# Refining a nanobody against Darcynin

The nanobody studied here covers a patch of Darcynin, a protein from Pseudomonadota, where a helix rich in charged residues leads through a short loop into a strand. CDR1 and CDR2 lie against the helix, CDR3 spans the helix and the strand, and framework residues reach the helix end, the loop and the target's N-terminal tail. All structures and outcomes below are computed predictions that no experiment has tested.

Target sequence: MTTSVKPIQIELTIFMLVKTMPEWLSFPIDERFRLLREYLEPILKKHAEHVSLRFYDIEFYSARVTDLWMWEASSHHAYELLVEDLRETPFWDRYFAIVEILPGVENAYAKNYDRVALQAS

Starting nanobody: EVQLLESGGGEVQPGGSLRLSCAASGFTISEYTMSWYRQAPGKQREWVSHITPSGKADYAESVKGRFTISRDNAKNTLYLQMSSLRAEDTAVYYCARGGWEGGRFRLVWGQGTLVTVKP

This is the structural model for those sequences.
């Protein structure tokens, strides 16, 4: 019923490209969701006021990576603190290989030329 | 439909105790990490504590040793036992469960229960 907290003021966007590892693929679907709730969701909740996650499936379009984890953080430090916790879970380089980490800047082109950003209707 | 209803808030003197409850419906609480958050007037909502499906609990530094999270799976109810309360603990307290919308992780919240620690 109650909606989410006030949106995070975003200073950093990170695209983390990952690939599923054999151990993760060996789990039944119900077990995969249980592991997400046990290990990943506590971290997402703990850091929710400073970091958020959006998850994209990529396996249909890439042999190199299977998923995109898009992190939005209030600061580099906030992202780093979340990553410290994440690295202590089996999701870091055991269930998923961390293939590439790419920082991004949203709509820098429009902003750098003092233009209105392109918008979808 | 997922619903969370907090109760047990009230006014208390410094050093006092309260137990908050969160009755859950539409899902089984032992299958999710359940959390408590609080929001003081004029401040951003902050994480207080969580308990994982396996029963592991963790706490914000500001409440460690004073607060205890627990659950009663038969009643599908989450609890927060608060002791040694201080003025800075005054806030609306919310219980929360995680959920996914499209691929974005979001929290599902209750309505909250007010805890006031009087000076």
């Amino acid at each position: 019923m109650t909606t989410s907290v006030k949106p995070i003021q975003i200073e950093l966007t990170i695209f983390m490209l990952v690939k599923t590892m054999p151990e993760w693929l060996s789990f039944p679907i119900d077990e995969r969701f249980r592991l997400l709730r046990e290990y990943l969701e506590p971290i997402l909740k703990k850091h929710a006021e400073h970091v958020s996650l959006r998850f994209y499936d990529i396996e249909f379009y890439s042999a190199r990576v299977t998923d995109l984890w898009m992190w939005e953080a209030s600061s580099h430090h906030a992202y780093e603190l979340l990553v410290e916790d994440l690295r202590e879970t089996p999701f870091w380089d055991r269930y998923f290989a961390i293939v590439e980490i790419l920082p991004g800047v949203e709509n820098a082109y429009a902003k750098n030329y003092d233009r209105v950003a392109l918008q979808a209707s | 439909e997922v619903q969370l209803l907090e109760s047990g808030g009230g006014e208390v003197q410094p050093g006092g105790s309260l137990r908050l409850s969160c009755a859950a419906s539409g899902f089984t609480i032992s299958e999710y990490t359940m959390s408590w958050y609080r929001q003081a007037p004029g401040k951003q909502r902050e994480w207080v504590s969580h308990i994982t499906p396996s029963g592991k609990a963790d706490y914000a530094e500001s409440v460690k040793g004073r607060f205890t999270i627990s659950r009663d799976n038969a009643k599908n109810t989450l609890y927060l036992q608060m002791s040694s309360l201080r003025a800075e603990d005054t806030a609306v307290y919310y219980c929360a469960r995680g959920g996914w919308e499209g691929g974005r992780f979001r929290l599902v919240w209750g309505q909250g229960t007010l805890v006031t620690v009087k000076p």

Residues are numbered sequentially along each chain, without an antibody numbering scheme. Each design is made from the best one so far, called the reference, and compared with it. The starting nanobody is the first reference.

## 1. F105V

F105V, in CDR3, ranks far below the reference. The binder's F105 rests against target E41, L44 and K45, while its backbone hydrogen-bonds to that of target L53. The valine design cannot be placed reliably on the target. A short, branched side chain probably cannot fill the space that the ring occupies beside the helix, and F105 stays.

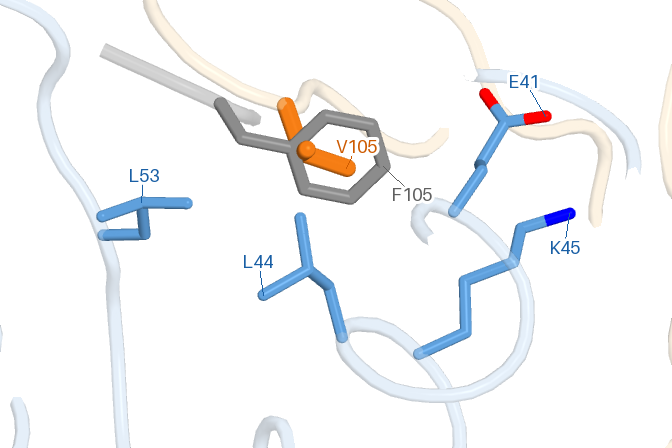
F105V beside target E41, L44, K45 and L53, with the old side chain gray, the new one orange and the target's residues blue. Each close-up shows one of several predicted models, with close polar atoms joined by dashes; the text follows the consensus of the predictions, so the two can differ.

## 2. T33Q

The CDR1 mutation T33Q scores far below the reference and is dropped. T33 hydrogen-bonds to the backbone of target R37, sits against P42 and K45, and bonds to K45 through its own backbone. Glutamine yields no dependable pose. Although also polar, it may be too long for a site this close to the helix.

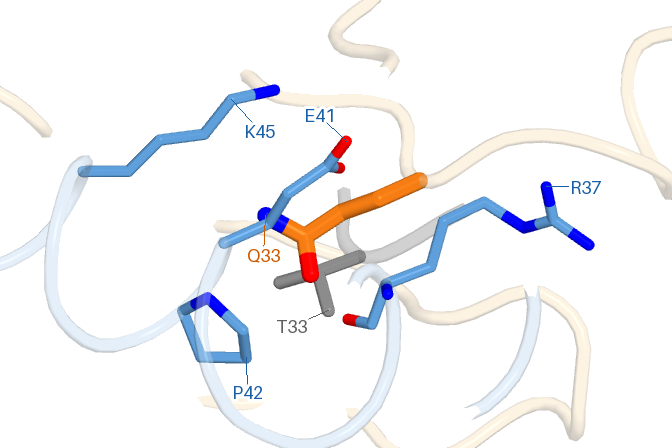
T33Q with target R37, E41, P42 and K45.

## 3. G103E

With G103E, the design ranks much lower, so glycine remains. This CDR3 residue makes a backbone-to-backbone hydrogen bond with target F55, and the mutant's binding mode is uncertain. Glycine can adopt backbone angles that other residues find costly, which may be what lets the loop meet the strand.

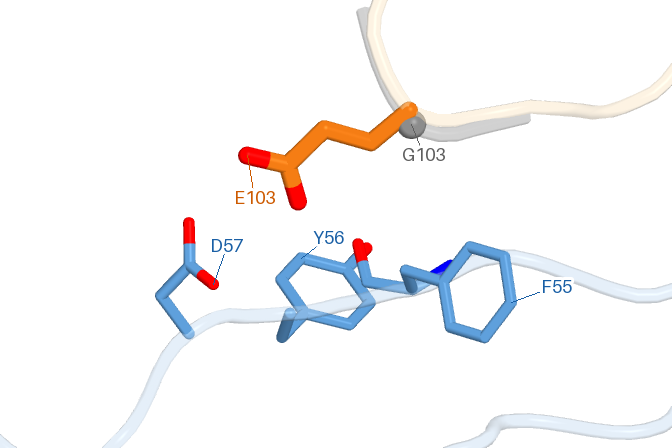
G103E near target F55, Y56 and D57.

## 4. R104N

R104N is predicted to bind far more weakly and is not kept. In CDR3, R104 forms a salt bridge with target E72 and lies along target R54, despite their shared positive charge. Asparagine removes that repulsion, yet no clear pose emerges. It plausibly gives up both the salt bridge and the packing supplied by arginine's long carbon stem.

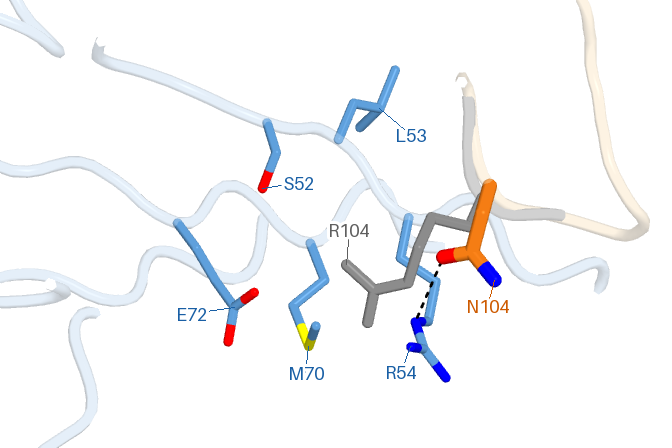
R104N with target S52, R54, M70 and E72.

## 5. S35D+R104E

Together, S35D+R104E rank lower, leaving the reference unchanged. S35 in CDR1 only grazes target K45, while R104 contacts target R54 and E72. Acidic replacements might seem to suit K45 and R54, but the model does not settle on a complex. Glutamate could repel E72, and aspartate could be costly to bury; the pair does not separate these effects.

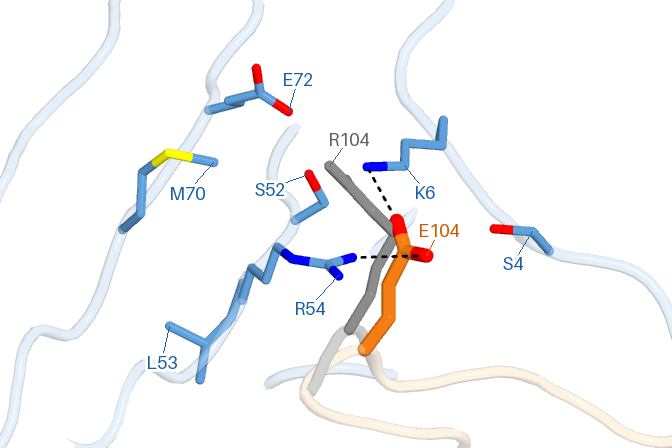
R104E with nearby target residues, including K6, R54 and E72.

## 6. R97A+F105Y

The CDR3 pair R97A+F105Y falls far below the reference and is discarded. R97 has only a marginal contact with target K45, whereas F105 nestles against E41, L44 and K45. The new contacts cannot be read with confidence. Tyrosine's hydroxyl may fit poorly against the helix, or R97 may help shape the loop.

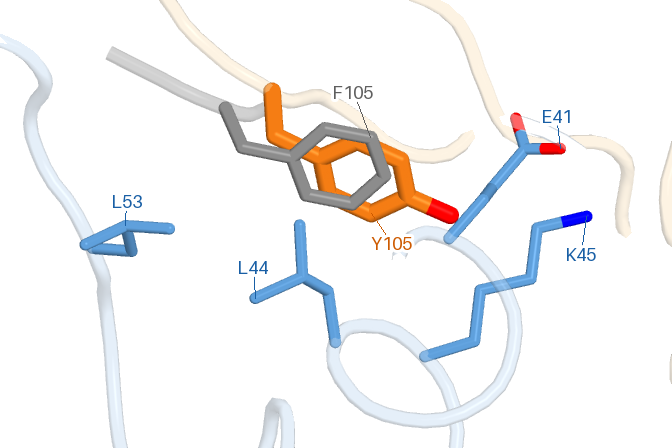
F105Y with target E41, L44, K45 and L53.

## 7. G102Y

G102Y scores below the reference and is left behind. G102 in CDR3 has no consistent contact with the target, and the tyrosine design has no well-defined pose, so the contacts do not explain the loss. A position that looks free can still be sensitive to what replaces it.

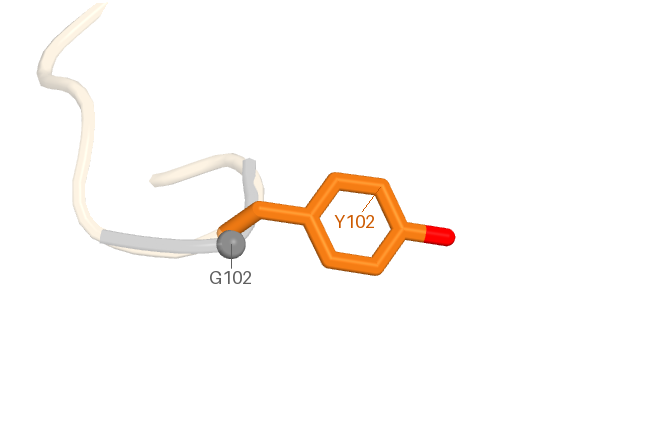
G102Y, with no target residue close enough to be drawn.

## 8. S54R

Predicted binding is much weaker with S54R, and serine is retained. S54 in CDR2 hydrogen-bonds to target E38 through both its backbone and its hydroxyl. Arginine could in principle pair with that glutamate, but the design finds no reliable placement. The likely problem is reach: a long side chain overshoots a partner already within range of serine.

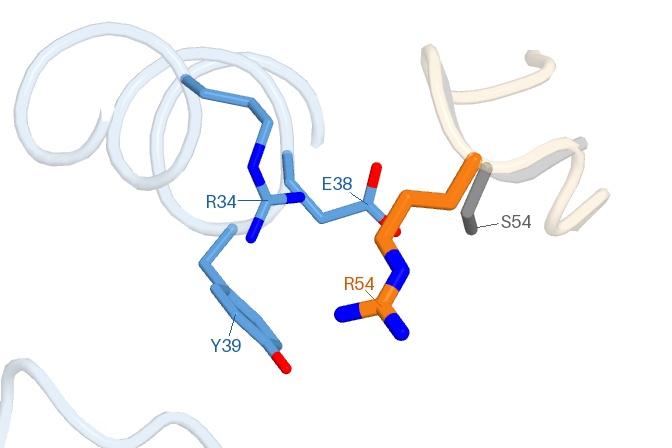
S54R near target R34, E38 and Y39.

## 9. A96Q

A96Q ranks far lower and is rejected. At the base of CDR3, the backbone of A96 hydrogen-bonds to target K45. Glutamine has the same backbone groups, but its design leaves the complex unresolved. Its larger side chain may crowd the surroundings that hold this backbone in position.

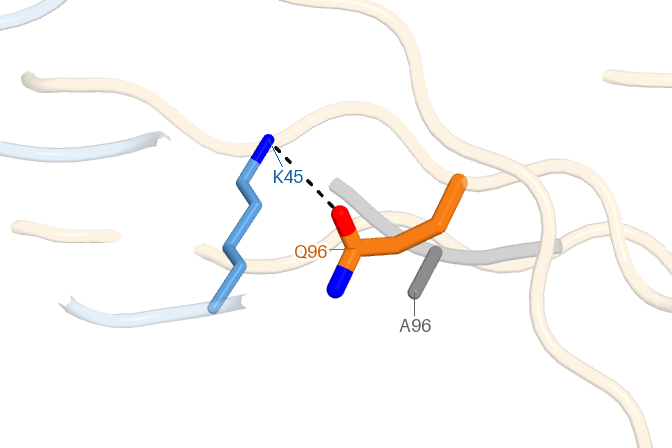
A96Q with target K45.

## 10. Y32W+G102R

Y32W+G102R ranks higher and becomes the reference. In CDR1, W32 lies against target R37 as tyrosine did, and its broader ring may offer the arginine more surface. In CDR3, R102 gains a backbone hydrogen bond to target R54, where glycine had no lasting contact. The binder's T52 also picks up packing against target E38. Neither mutation is tested alone, so the gain belongs to the pair.

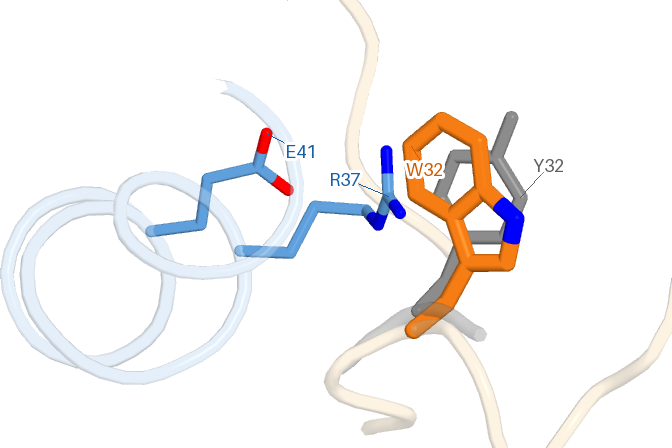
Y32W with target R37 and E41.

## 11. H50Y

H50Y scores above the reference and is carried forward with W32 and R102. This CDR2 position rests on target P42 both before and after the mutation. Aromatic rings often stack well on proline, and tyrosine may fit somewhat better in this setting, but no new contact accounts for the gain.

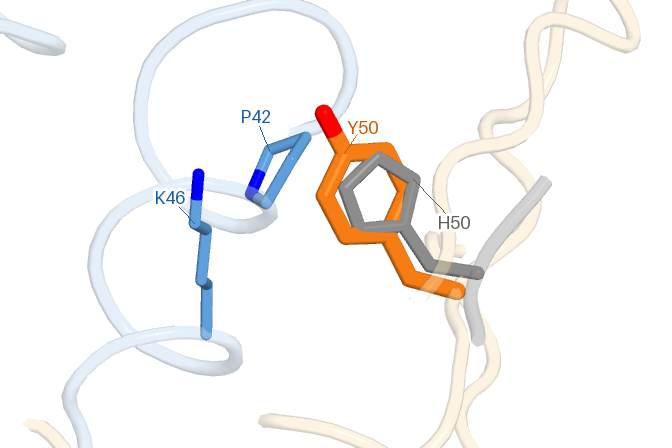
H50Y with target P42 and K46.

## 12. R104L+R106V

The CDR3 pair R104L+R106V is predicted to bind more tightly, and both mutations join the reference. L104 keeps the packing against target R54, shedding the like-charge pairing along with the salt bridge to target E72. V106 just brushes target S4, where R106 made no stable contact. Leucine may preserve a nonpolar surface that asparagine and glutamate supply less well, although this design alone cannot apportion the credit.

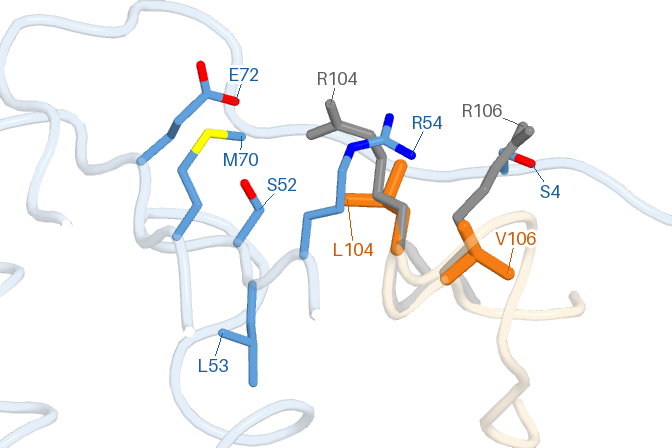
R104L+R106V with target S4, S52, R54, M70 and E72.

## 13. T52R+L104Y

T52R+L104Y ranks far below the reference, and neither mutation is adopted. T52 in CDR2 hydrogen-bonds to target E38 and touches P42, while L104 leans on target R54. No trustworthy pose shows where the replacements go. Both add bulk at existing contacts, so crowding at either site could be responsible.

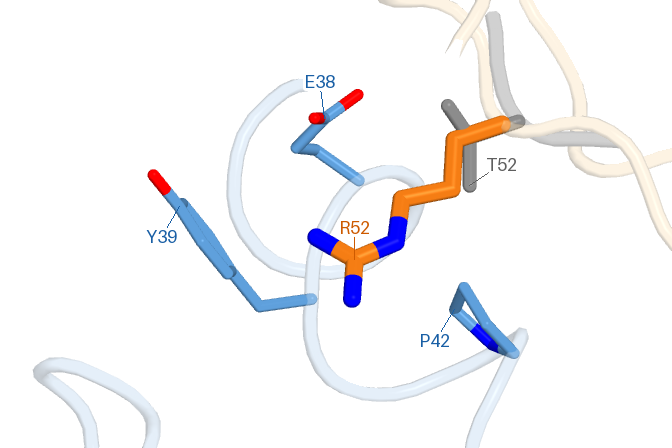
T52R with target E38, Y39 and P42.

## 14. Y50E

A large drop in rank follows Y50E, so tyrosine stays. Y50 covers target P42, and the glutamate design lacks a convincing arrangement on the target. Proline's nonpolar ring offers nothing to compensate a buried charge, which probably makes glutamate a poor substitute for either tyrosine or histidine.

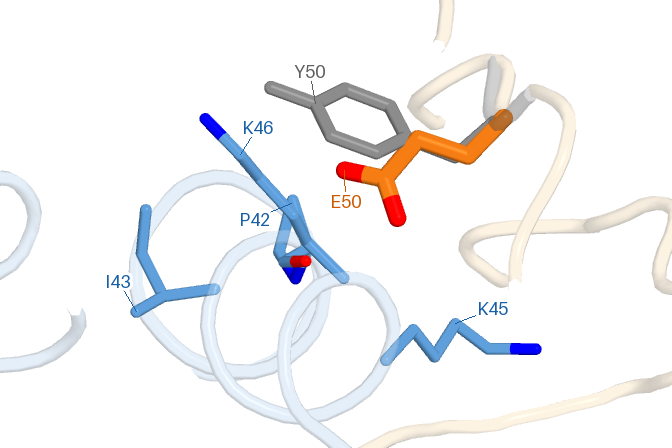
Y50E laid onto the earlier design's pose, with target P42, I43, K45 and K46.

## 15. G103Y

G103Y scores far lower and is set aside. The reference pairs the backbone of G103 with that of target F55, but the mutant's pose is too uncertain to interpret. Glutamate and tyrosine differ greatly and both do badly here, suggesting that the position needs glycine's small size or flexibility.

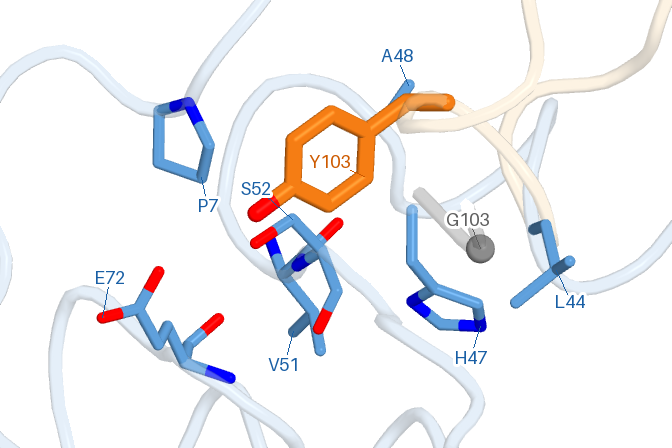
G103Y laid onto the earlier design's pose, with target residues including L44, H47, A48 and V51.

## 16. T52M

With T52M, expected binding is far weaker, and the reference holds. Methionine lacks the hydroxyl that T52 offers target E38, and it must fit a longer chain beside target P42. The model gives no firm pose, so either cause remains an inference. A need for a small polar residue would also fit the loss with T52R+L104Y.

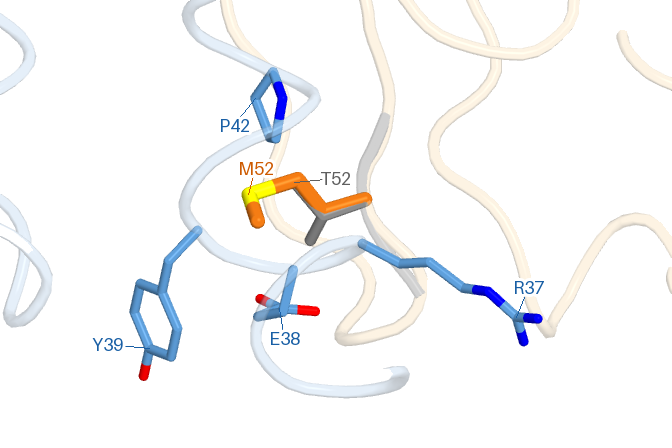
T52M laid onto the earlier design's pose, with target R37, E38, Y39 and P42.

## 17. Y50H

The reversion Y50H ranks about level with the reference, which keeps Y50. Both rings sit on target P42. The advantage of tyrosine in design 11 does not reappear with L104 and V106 present, so it may be modest or depend on the rest of the sequence.

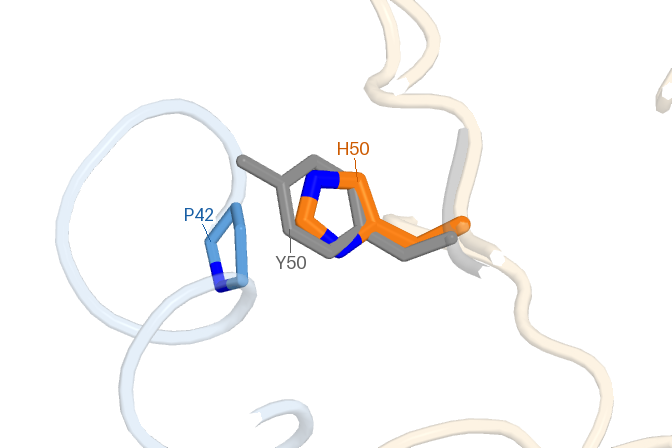
Y50H with target P42.

## 18. Y50H+L104R

Y50H+L104R scores below the reference and is not taken forward. H50 still contacts target P42. R104 regains the salt bridge to target E72 and hydrogen-bonds to S52, but its packing on R54 again brings two positive charges together. Because Y50H alone makes little difference, the loss points to L104R. The polar bonds apparently do not repay the cost of placing arginine beside arginine.

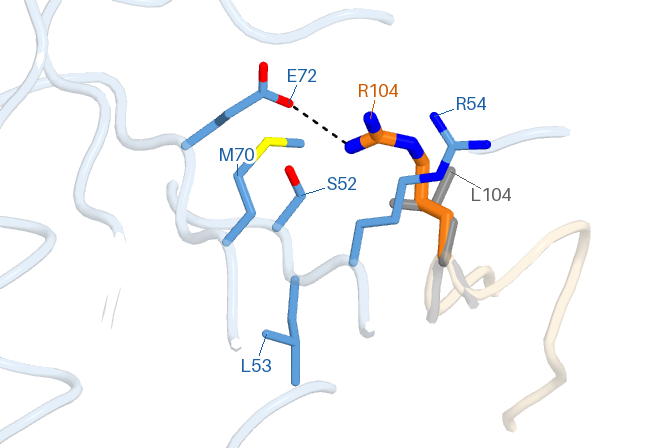
L104R with target S52, L53, R54, M70 and E72.

## 19. G98P+G103Y

The double mutation G98P+G103Y ranks far lower and leaves the reference in place. In CDR3, G98 lightly touches target E41 and K45, and G103 bonds to the backbone of target F55. The mutant cannot be positioned with any certainty. G103Y already causes a large loss alone, so the effect of a rigid proline at position 98 remains unknown.

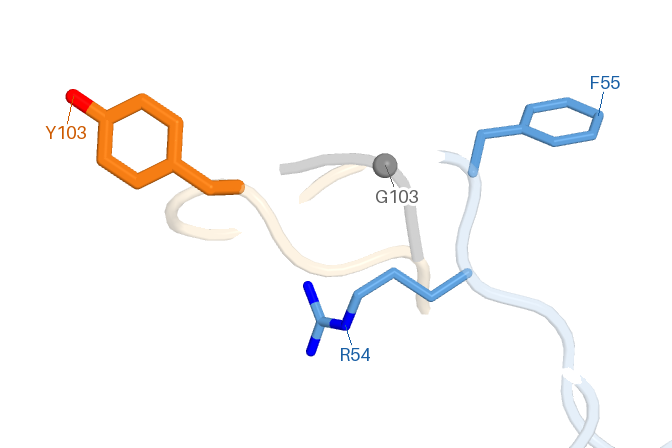
G103Y laid onto the earlier design's pose, with target R54 and F55.

## What this target wants from a binder

The best design overall is design 12, carrying Y32W+H50Y+G102R+R104L+R106V. It ranks far above the starting nanobody, and its interface is predicted with confidence.

Final nanobody: EVQLLESGGGEVQPGGSLRLSCAASGFTISEWTMSWYRQAPGKQREWVSYITPSGKADYAESVKGRFTISRDNAKNTLYLQMSSLRAEDTAVYYCARGGWERGLFVLVWGQGTLVTVKP

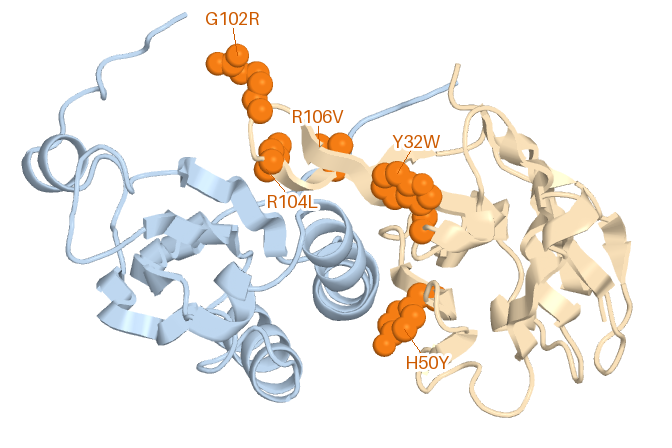
The final complex, with the target pale blue, the binder pale orange and the side chains that differ from the start as orange spheres.

Along the target's helix, the predictions favor small polar side chains that make close hydrogen bonds: binder T33 by target R37, and binder T52 and S54 by target E38. They also favor alanine over glutamine at binder position 96, whose backbone meets target K45. Rings provide much of the packing, with binder W32 on target R37, tyrosine or histidine at binder position 50 on target P42, and binder F105 against target E41, L44 and K45. Binder W100 bridges helix and strand, though no design tests it.

Along the strand, the predictions favor backbone pairing through binder G103 and F105, with leucine at position 104 as a nonpolar partner for target R54. Binder W32, R102 and V106 belong to successful pairs, but their individual contributions are unresolved.

The changes to avoid, by these predictions, are longer side chains at binder positions 33, 52, 54 and 96, replacing G103, shrinking F105, tyrosine at 102, asparagine at 104 and an acid facing target P42. On this charged surface, a close fit appears to matter more than an extra opportunity for a salt bridge.